Shaping a minibinder against an LprI domain protein

The target is a lysozyme inhibitor LprI N-terminal domain-containing protein from Hypericibacter terrae, possibly just one domain of it: MLVAGLVGGMAAGARAGSSEHDQQYAAWRETYYGANVIEYCGFITDEVKDGFRRKVQFLRAWSGMPAAIEWRIRVWAAVRADYQYLDHSLGGHRTWCQTDGLSAVRSFLAFRQRDMAREAGATE

The starting binder has 78 residues: MAKRELTPKQEERVEELMEERAGEIAEEVIKLLKALGKGDDEDIDALIEARADEVFEEAAELMKEMGYDFDEDELNAA

Co-folded model of the target and the binder:
Amino acid sequence: MLVAGLVGGMAAGARAGSSEHDQQYAAWRETYYGANVIEYCGFITDEVKDGFRRKVQFLRAWSGMPAAIEWRIRVWAAVRADYQYLDHSLGGHRTWCQTDGLSAVRSFLAFRQRDMAREAGATE
Amino acid sequence: MAKRELTPKQEERVEELMEERAGEIAEEVIKLLKALGKGDDEDIDALIEARADEVFEEAAELMKEMGYDFDEDELNAA
């Protein structure tokens, strides 16, 4: 199992035996968790934020999840990230940022690149 | 299609509530698990899930005060 570091490809991928609803829920949790980790780690750039916004728009279109459920996931993600950050207080948060944080950055940037390619293909 | 939605300023206020409460809960969870000698991922996830539901109820109350119109299905979603 990948750490809750939100590897975007894995989050969007199907697992054997998983329902589409379970996949959507997991992708939502990983997306918001990754956003919180990136904020804690100071890895926010315009490109990363753009990738995050594109990912949320995709998830909303794909899942149709009610707003209340999305807000519950946002709360869970914030608490989980805070827990991980505080649990690493003896310098462990640097390692956490170098793993979960950078993985989240790569995931959002990769999603951004794929979504931009999709847009370019749709325009043509 | 345009339903009741929070303004950006209202959304920011809800996020501030959630962030403040999330930090408090994370500290409580860490202290509780260390005191009980527990720390496996299942115990952590279950406790976080239960406390997140409490925070969501607080956030939902604030959103209602701001005029957000929840469907009953949204509030009772399982």
């Amino acid at each position: 199992m990948l750490v809750a570091g939100l590897v975007g490809g894995m989050a969007a991928g199907a697992r054997a035996g998983s329902s589409e609803h379970d996949q959507q829920y997991a992708a939502w949790r990983e997306t918001y968790y990754g956003a919180n980790v990136i904020e804690y780690c100071g890895f926010i750039t315009d490109e990363v934020k753009d990738g995050f916004r594109r990912k949320v728009q995709f998830l909303r279109a794909w899942s149709g999840m009610p707003a209340a459920i999305e807000w519950r996931i946002r709360v869970w993600a914030a608490v989980r990230a805070d827990y991980q950050y505080l649990d690493h207080s003896l310098g462990g948060h640097r390692t956490w940022c170098q793993t979960d944080g950078l993985s989240a950055v790569r995931s959002f940037l990769a999603f951004r690149q794929r979504d931009m390619a999709r847009e370019a293909g749709a325009t043509e | 299609m345009a339903k009741r939605e929070l303004t950006p300023k209202q959304e920011e206020r809800v996020e501030e509530l959630m962030e403040e409460r999330a930090g408090e809960i994370a500290e409580e969870v860490i202290k509780l698990l260390k005191a009980l000698g527990k720390g496996d991922d299942e115990d952590i996830d279950a406790l976080i899930e239960a406390r997140a539901d409490e925070v969501f109820e607080e956030a939902a109350e604030l959103m209602k005060e701001m005029g957000y119109d929840f469907d009953e299905d949204e509030l009772n979603a399982a």

The site is mostly helical. The target's Trp71, Val75, Trp76, Val79, Tyr83 and Leu86 offer hydrophobic surface among its charged Arg72, Arg74, Arg80 and Asp82. All structures and binding changes here are computer predictions, not laboratory measurements. Each round mutates the best design so far and is compared with it.

What does E27R/L33V do in the binder's first helix? Glu27 grazes the target's Leu86, and Leu33 packs against its Tyr83. The pair is expected to help and is carried forward. Arg27 still only grazes Leu86, and Val33 has less contact with Tyr83, so the contacts do not explain the gain.

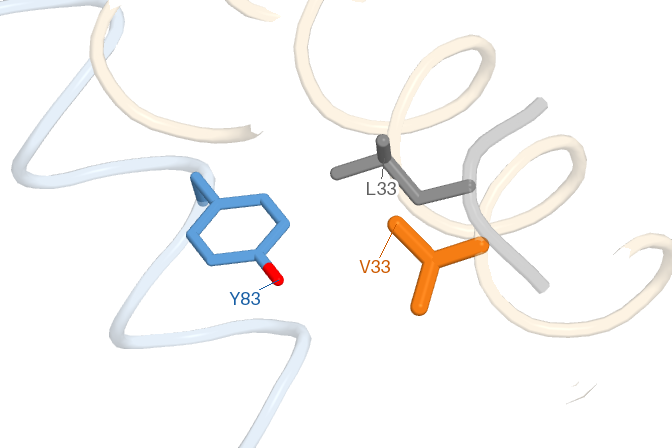
L33V beside the target's Tyr83, with the old side chain gray, the new one orange and target residues blue. Here and below, any dashes link polar atoms that lie close in one sampled model; only those that persist from model to model count as bonds in the text.

What about F56K, in the second helix, where Phe56 lies against the target's Ala68, Trp71 and Arg72? The variant is expected to be a weaker binder. Lys56 finds no steady partner, and the binder docks differently. A positive charge is probably a poor substitute for a ring between tryptophan and arginine.

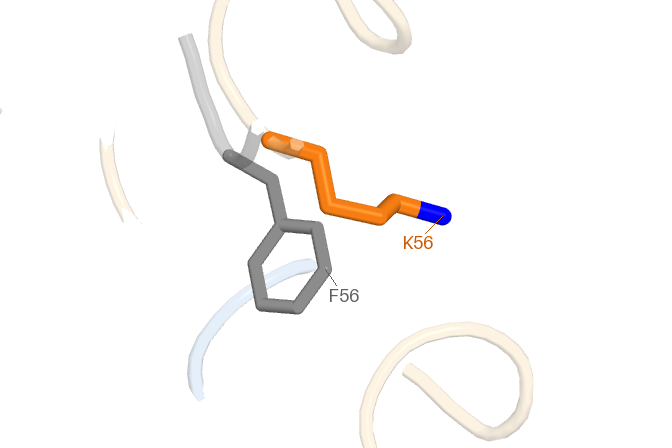
F56K, with the old binder overlaid on the new pose and no target residue near enough to draw.

How does G23F fare? Gly23, in the first helix, makes only a backbone hydrogen bond to the target's Asp82. This mutation is expected to help greatly, giving a new best design so far. Phe23 keeps the bond and packs against Asp82 and the target's Leu86, probably covering surface that glycine leaves bare.

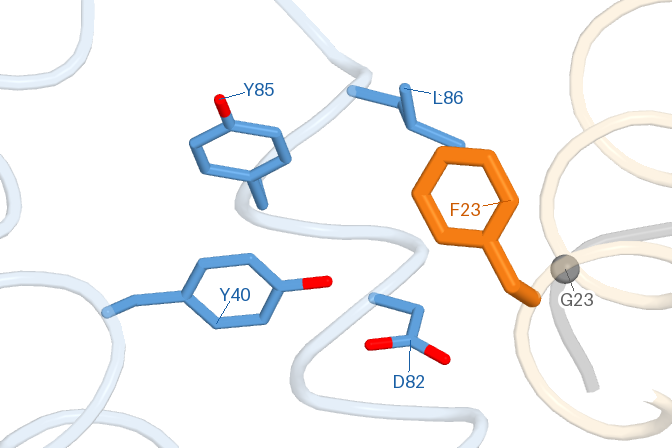
G23F with the target's Tyr40, Asp82, Tyr85 and Leu86.

Does E65K matter? Glu65, in the second helix, has no lasting contact with the target. Predicted binding stays about the same, and the mutation is not kept. Lys65 has no partner either, which likely explains why reversing the charge does so little.

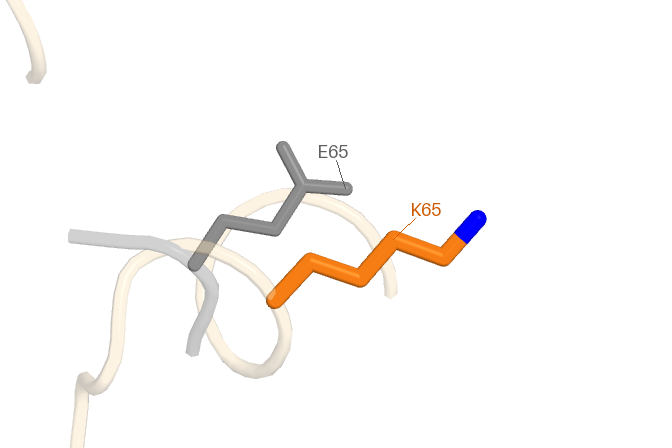
E65K, with no target residue close enough to show.

What follows from E11N/A26L in the first helix? Glu11 touches the target's Trp71 and forms a salt bridge with its Arg74, while Ala26 sits against its Asp82 and Tyr83. A much weaker binder is expected. Asn11 loses both contacts, and although Leu26 keeps its neighbors, the pose shifts, taking the binder's Met18 off Arg74 and Ala22 off the target's Ala78. The lost salt bridge, crowding by leucine, or both could be responsible.

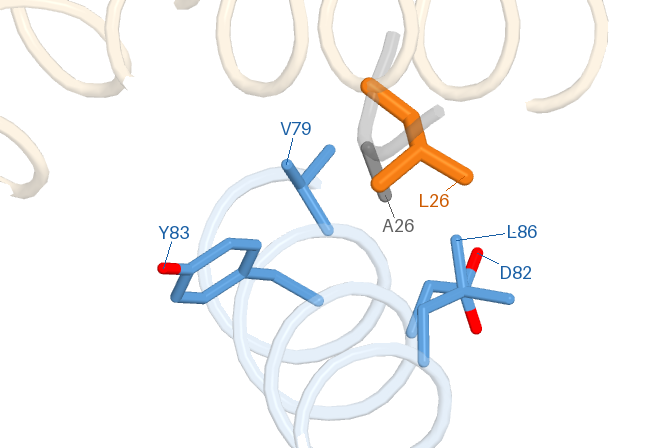
A26L with the target's Val79, Asp82, Tyr83 and Leu86.

And A22E/A26Q? Ala22 rests on the target's Ala78 and Val79, and Ala26 on its Asp82 and Tyr83. Together these mutations are expected to hurt badly. No reliable pose emerges, so new contacts cannot be read. Long polar side chains plausibly fit poorly where the helices meet closely.

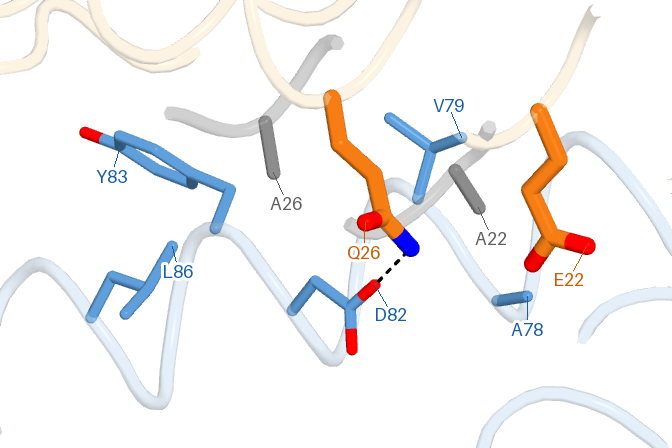
A22E/A26Q with the target's Ala78, Val79, Asp82, Tyr83 and Leu86.

What happens with E49K? Glu49, in the second helix, forms a salt bridge with the target's Arg29 and a hydrogen bond with its Trp76. Little change in binding is expected, and Glu49 stays. Lys49 loses both interactions and merely brushes Trp76, suggesting that they add little net strength.

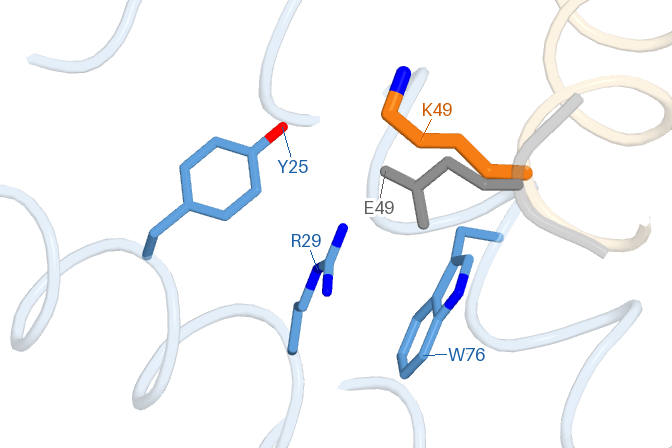
E49K with the target's Tyr25, Arg29 and Trp76.

How about I30V/A77L? Ile30, in the first helix, meets the target's Tyr83, Leu86 and Asp87, and Ala77, near the binder's end, meets its Ile69. The variant is expected to bind about as well and is set aside. Both replacements keep those partners, so these spots may tolerate modest changes in hydrophobic size, although the binder's Glu11 and Met63 slip off the target's Trp71.

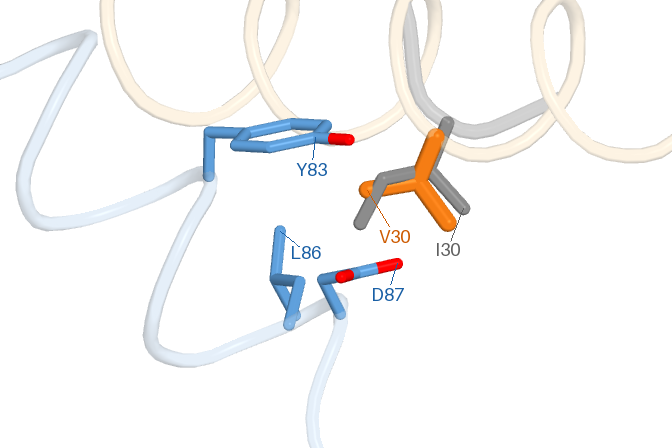
I30V with the target's Tyr83, Leu86 and Asp87.

What comes of E16R/M18F/E49K? Glu16 has no steady partner, Met18 lies across the target's Trp71, Arg74 and Val75, and Glu49 bonds to its Arg29 and Trp76. The combination is expected to hurt severely. Arg16 stays unengaged, Lys49 only skims Trp76, and Phe18 trades Arg74 for the target's Ala78. Since E49K alone is neutral, the rigid ring at position 18 is a likely suspect, though it is not tested separately.

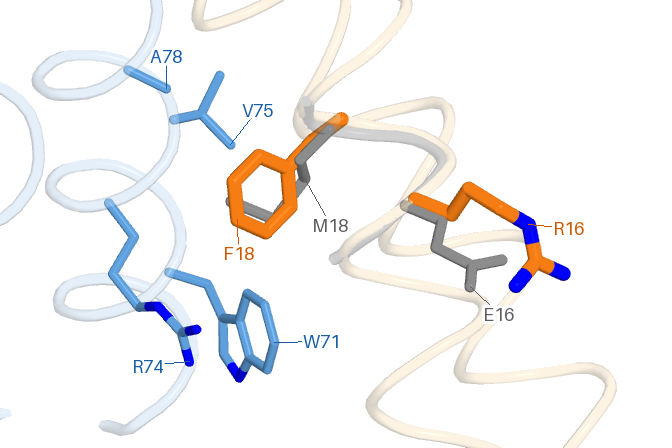
M18F and E16R with the target's Trp71, Arg74, Val75 and Ala78.

What does A22M do by itself, where Ala22 faces the target's Ala78 and Val79? The result is expected to be a far weaker binder. Met22 keeps both neighbors and reaches the target's Val75, but the binder's Met18 loses Trp71, Arg74 and Val75. The larger side chain seems to displace Met18, so even hydrophobic bulk can be costly here.

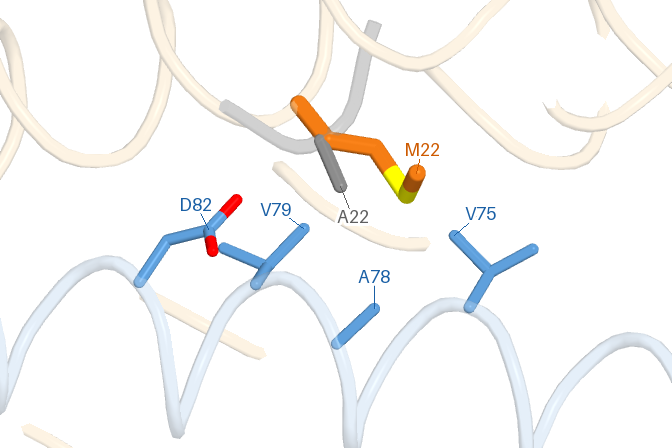
A22M with the target's Val75, Ala78, Val79 and Asp82.

How does E49L/D53P/E74P turn out? Glu49 bonds to the target's Arg29 and Trp76, and Asp53 pairs with its Arg72. Glu74, in the third helix, touches the target's Pro66 and Ala68 and hydrogen-bonds to the backbone of Ala67 and Ala68. These mutations are expected to hurt heavily, and the pose is too uncertain to interpret. Prolines may disrupt both helices, besides removing polar partners for the target.

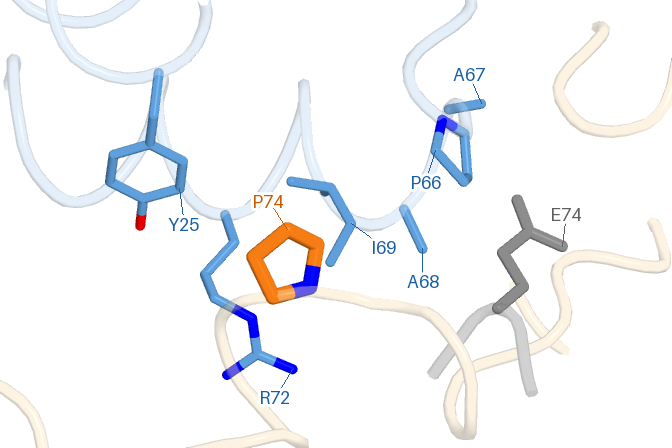
E74P, overlaid on the earlier design's pose, with the target's Tyr25, Pro66, Ala67, Ala68, Ile69 and Arg72.

What is the effect of F23K/E49K? Phe23 covers the target's Asp82 and Leu86, while Glu49 engages its Arg29 and Trp76. A weaker binder is expected. Lys23 retains only the backbone bond to Asp82, forming no salt bridge, and Lys49 again just grazes Trp76. Given the neutral result for E49K, losing the ring's packing is the probable cause.

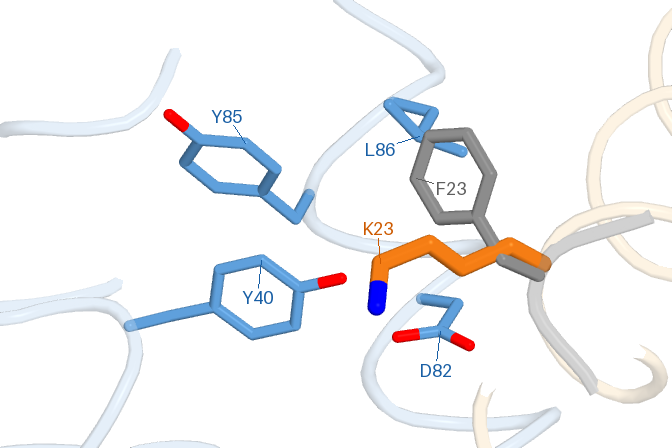
F23K with the target's Tyr40, Asp82, Tyr85 and Leu86.

And F23H/A78I? Phe23 sits on the target's Asp82 and Leu86, and the binder's terminal Ala78 brushes the target's His21. The pair is expected to hurt. His23 keeps its Asp82 contacts and adds hydrogen bonds to Asp82 and the target's Tyr40, but loses Leu86; Ile78 lightly touches the target's Ile69. Hydrophobic cover may matter more than those bonds, though A78I could contribute.

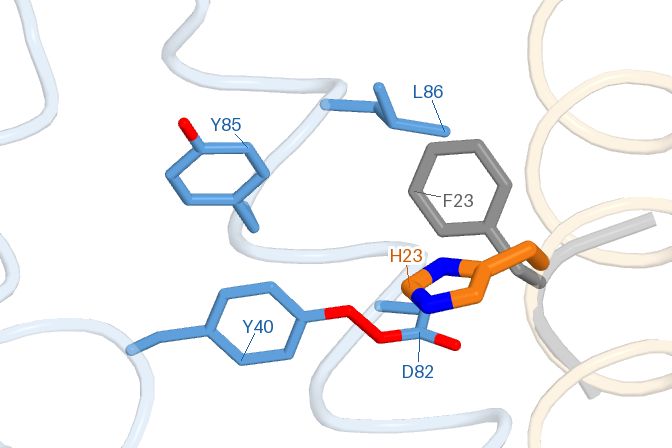
F23H with the target's Tyr40, Asp82, Tyr85 and Leu86.

Where does A52S/F70Q lead? Ala52, in the second helix, nestles against the target's Val75 and Trp76, and Phe70, in a loop, rests on its Ala68. The variant is expected to be a weaker binder. It adopts a different pose, with Ser52 touching the target's Trp71 and hydrogen-bonding to its Arg72, and Gln70 unengaged. Making hydrophobic contacts polar probably unsettles the fit.

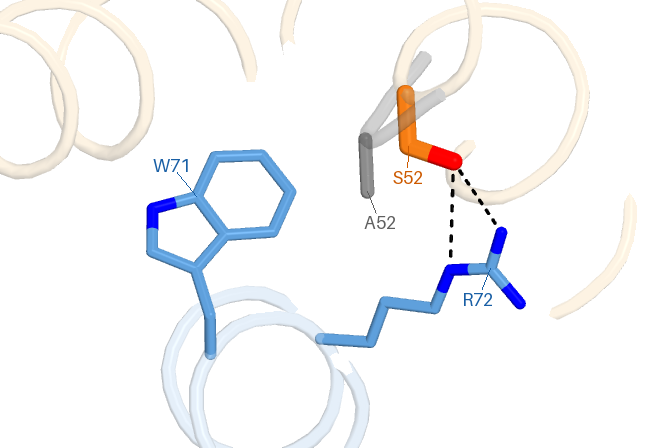
A52S with the target's Trp71 and Arg72, the old binder overlaid on the new pose.

What about E15S/M18A/D53S? Glu15 packs on the target's Trp71 and pairs with its Arg74, Met18 spans its Trp71, Arg74 and Val75, and Asp53 pairs with its Arg72. This set is expected to hurt a great deal. Ser15 and Ala18 hardly reach the target, Ser53 keeps just a hydrogen bond to Arg72, and the binder's Phe56 leaves Trp71. Lost packing and lost salt bridges may both contribute.

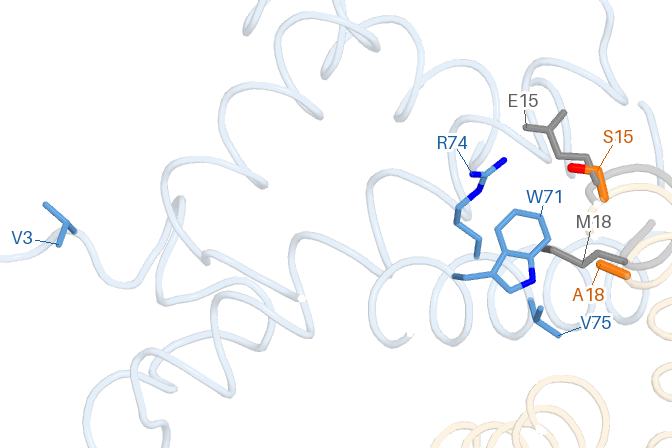
M18A and E15S with the target's Val3, Trp71, Arg74 and Val75.

How does E74D fare? Glu74 contacts the target's Pro66 and Ala68 and bonds to the backbone of its Ala67 and Ala68. No real change in binding is expected, so the best design so far stands. The shorter Asp74 keeps only Pro66, implying that those hydrogen bonds are dispensable.

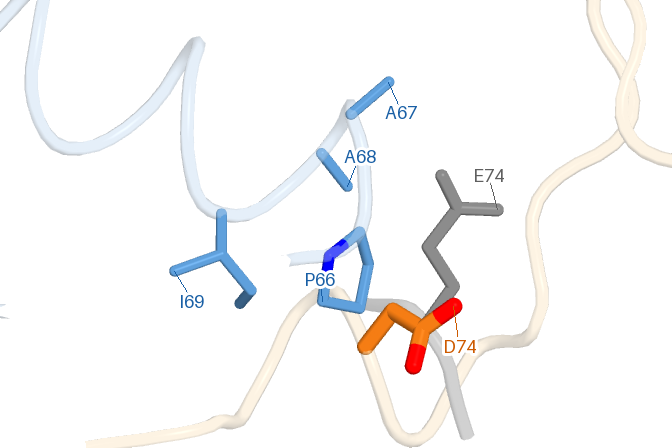
E74D with the target's Pro66, Ala67, Ala68 and Ile69.

What happens with L32A/K38I/E74D? Leu32, in the first helix, and Lys38, in the following loop, have no steady target partners, while Glu74 holds the target's Pro66 to Ala68 stretch. This variant is expected to be a stronger binder, and all three mutations are kept. Ala32 and Ile38 remain unengaged, and Asp74 only skims the target's Pro66, Ala68 and Ile69. As E74D alone is neutral, the other mutations may act indirectly, but the contacts offer no clear explanation.

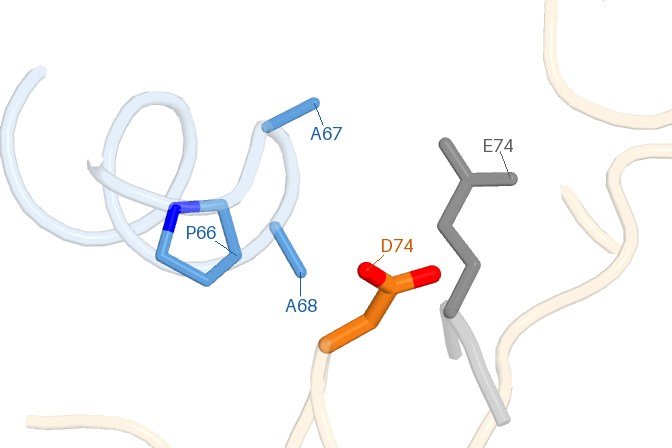
E74D with the target's Pro66, Ala67 and Ala68.

That design is the best overall. It carries G23F/E27R/L32A/L33V/K38I/E74D, has a confidently modelled interface and is expected to be a far stronger binder than the start: MAKRELTPKQEERVEELMEERAFEIAREVIKAVKALGIGDDEDIDALIEARADEVFEEAAELMKEMGYDFDEDDLNAA

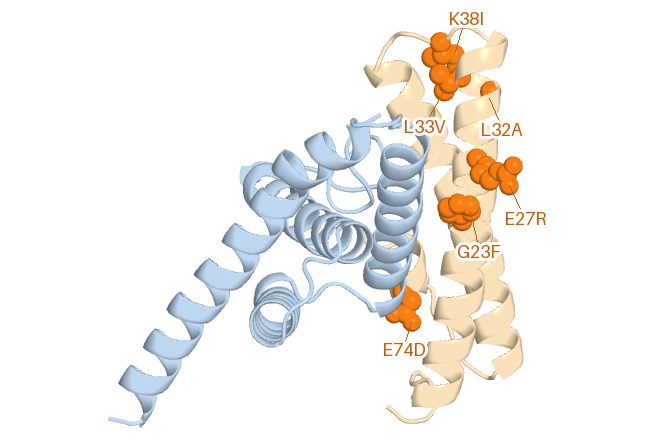
The final complex, with the target pale blue, the binder pale orange and side chains that differ from the start as orange spheres.

The predictions favor two helices laid closely along the target's surface from Trp71 to Leu86. In the binder, they favor a hydrophobic ring at position 23 over the target's Asp82 and Leu86, and another at 56 against its Trp71 and Arg72. Position 22 is best left small, apparently letting Met18 reach the target's Trp71, Arg74 and Val75. With less certainty, because these were changed only in groups, they favor methionine at 18, alanine at 26 and 52, phenylalanine at 70, and acids at 11, 15 and 53 near the target's Arg74 and Arg72. Binder positions 49, 65 and 74 tolerate the single substitutions tried, and 30 and 77 appear to accept other hydrophobic residues. The changes to avoid are bulk at 22, lysine or histidine in place of Phe23, lysine at 56 and, probably, proline within the helices.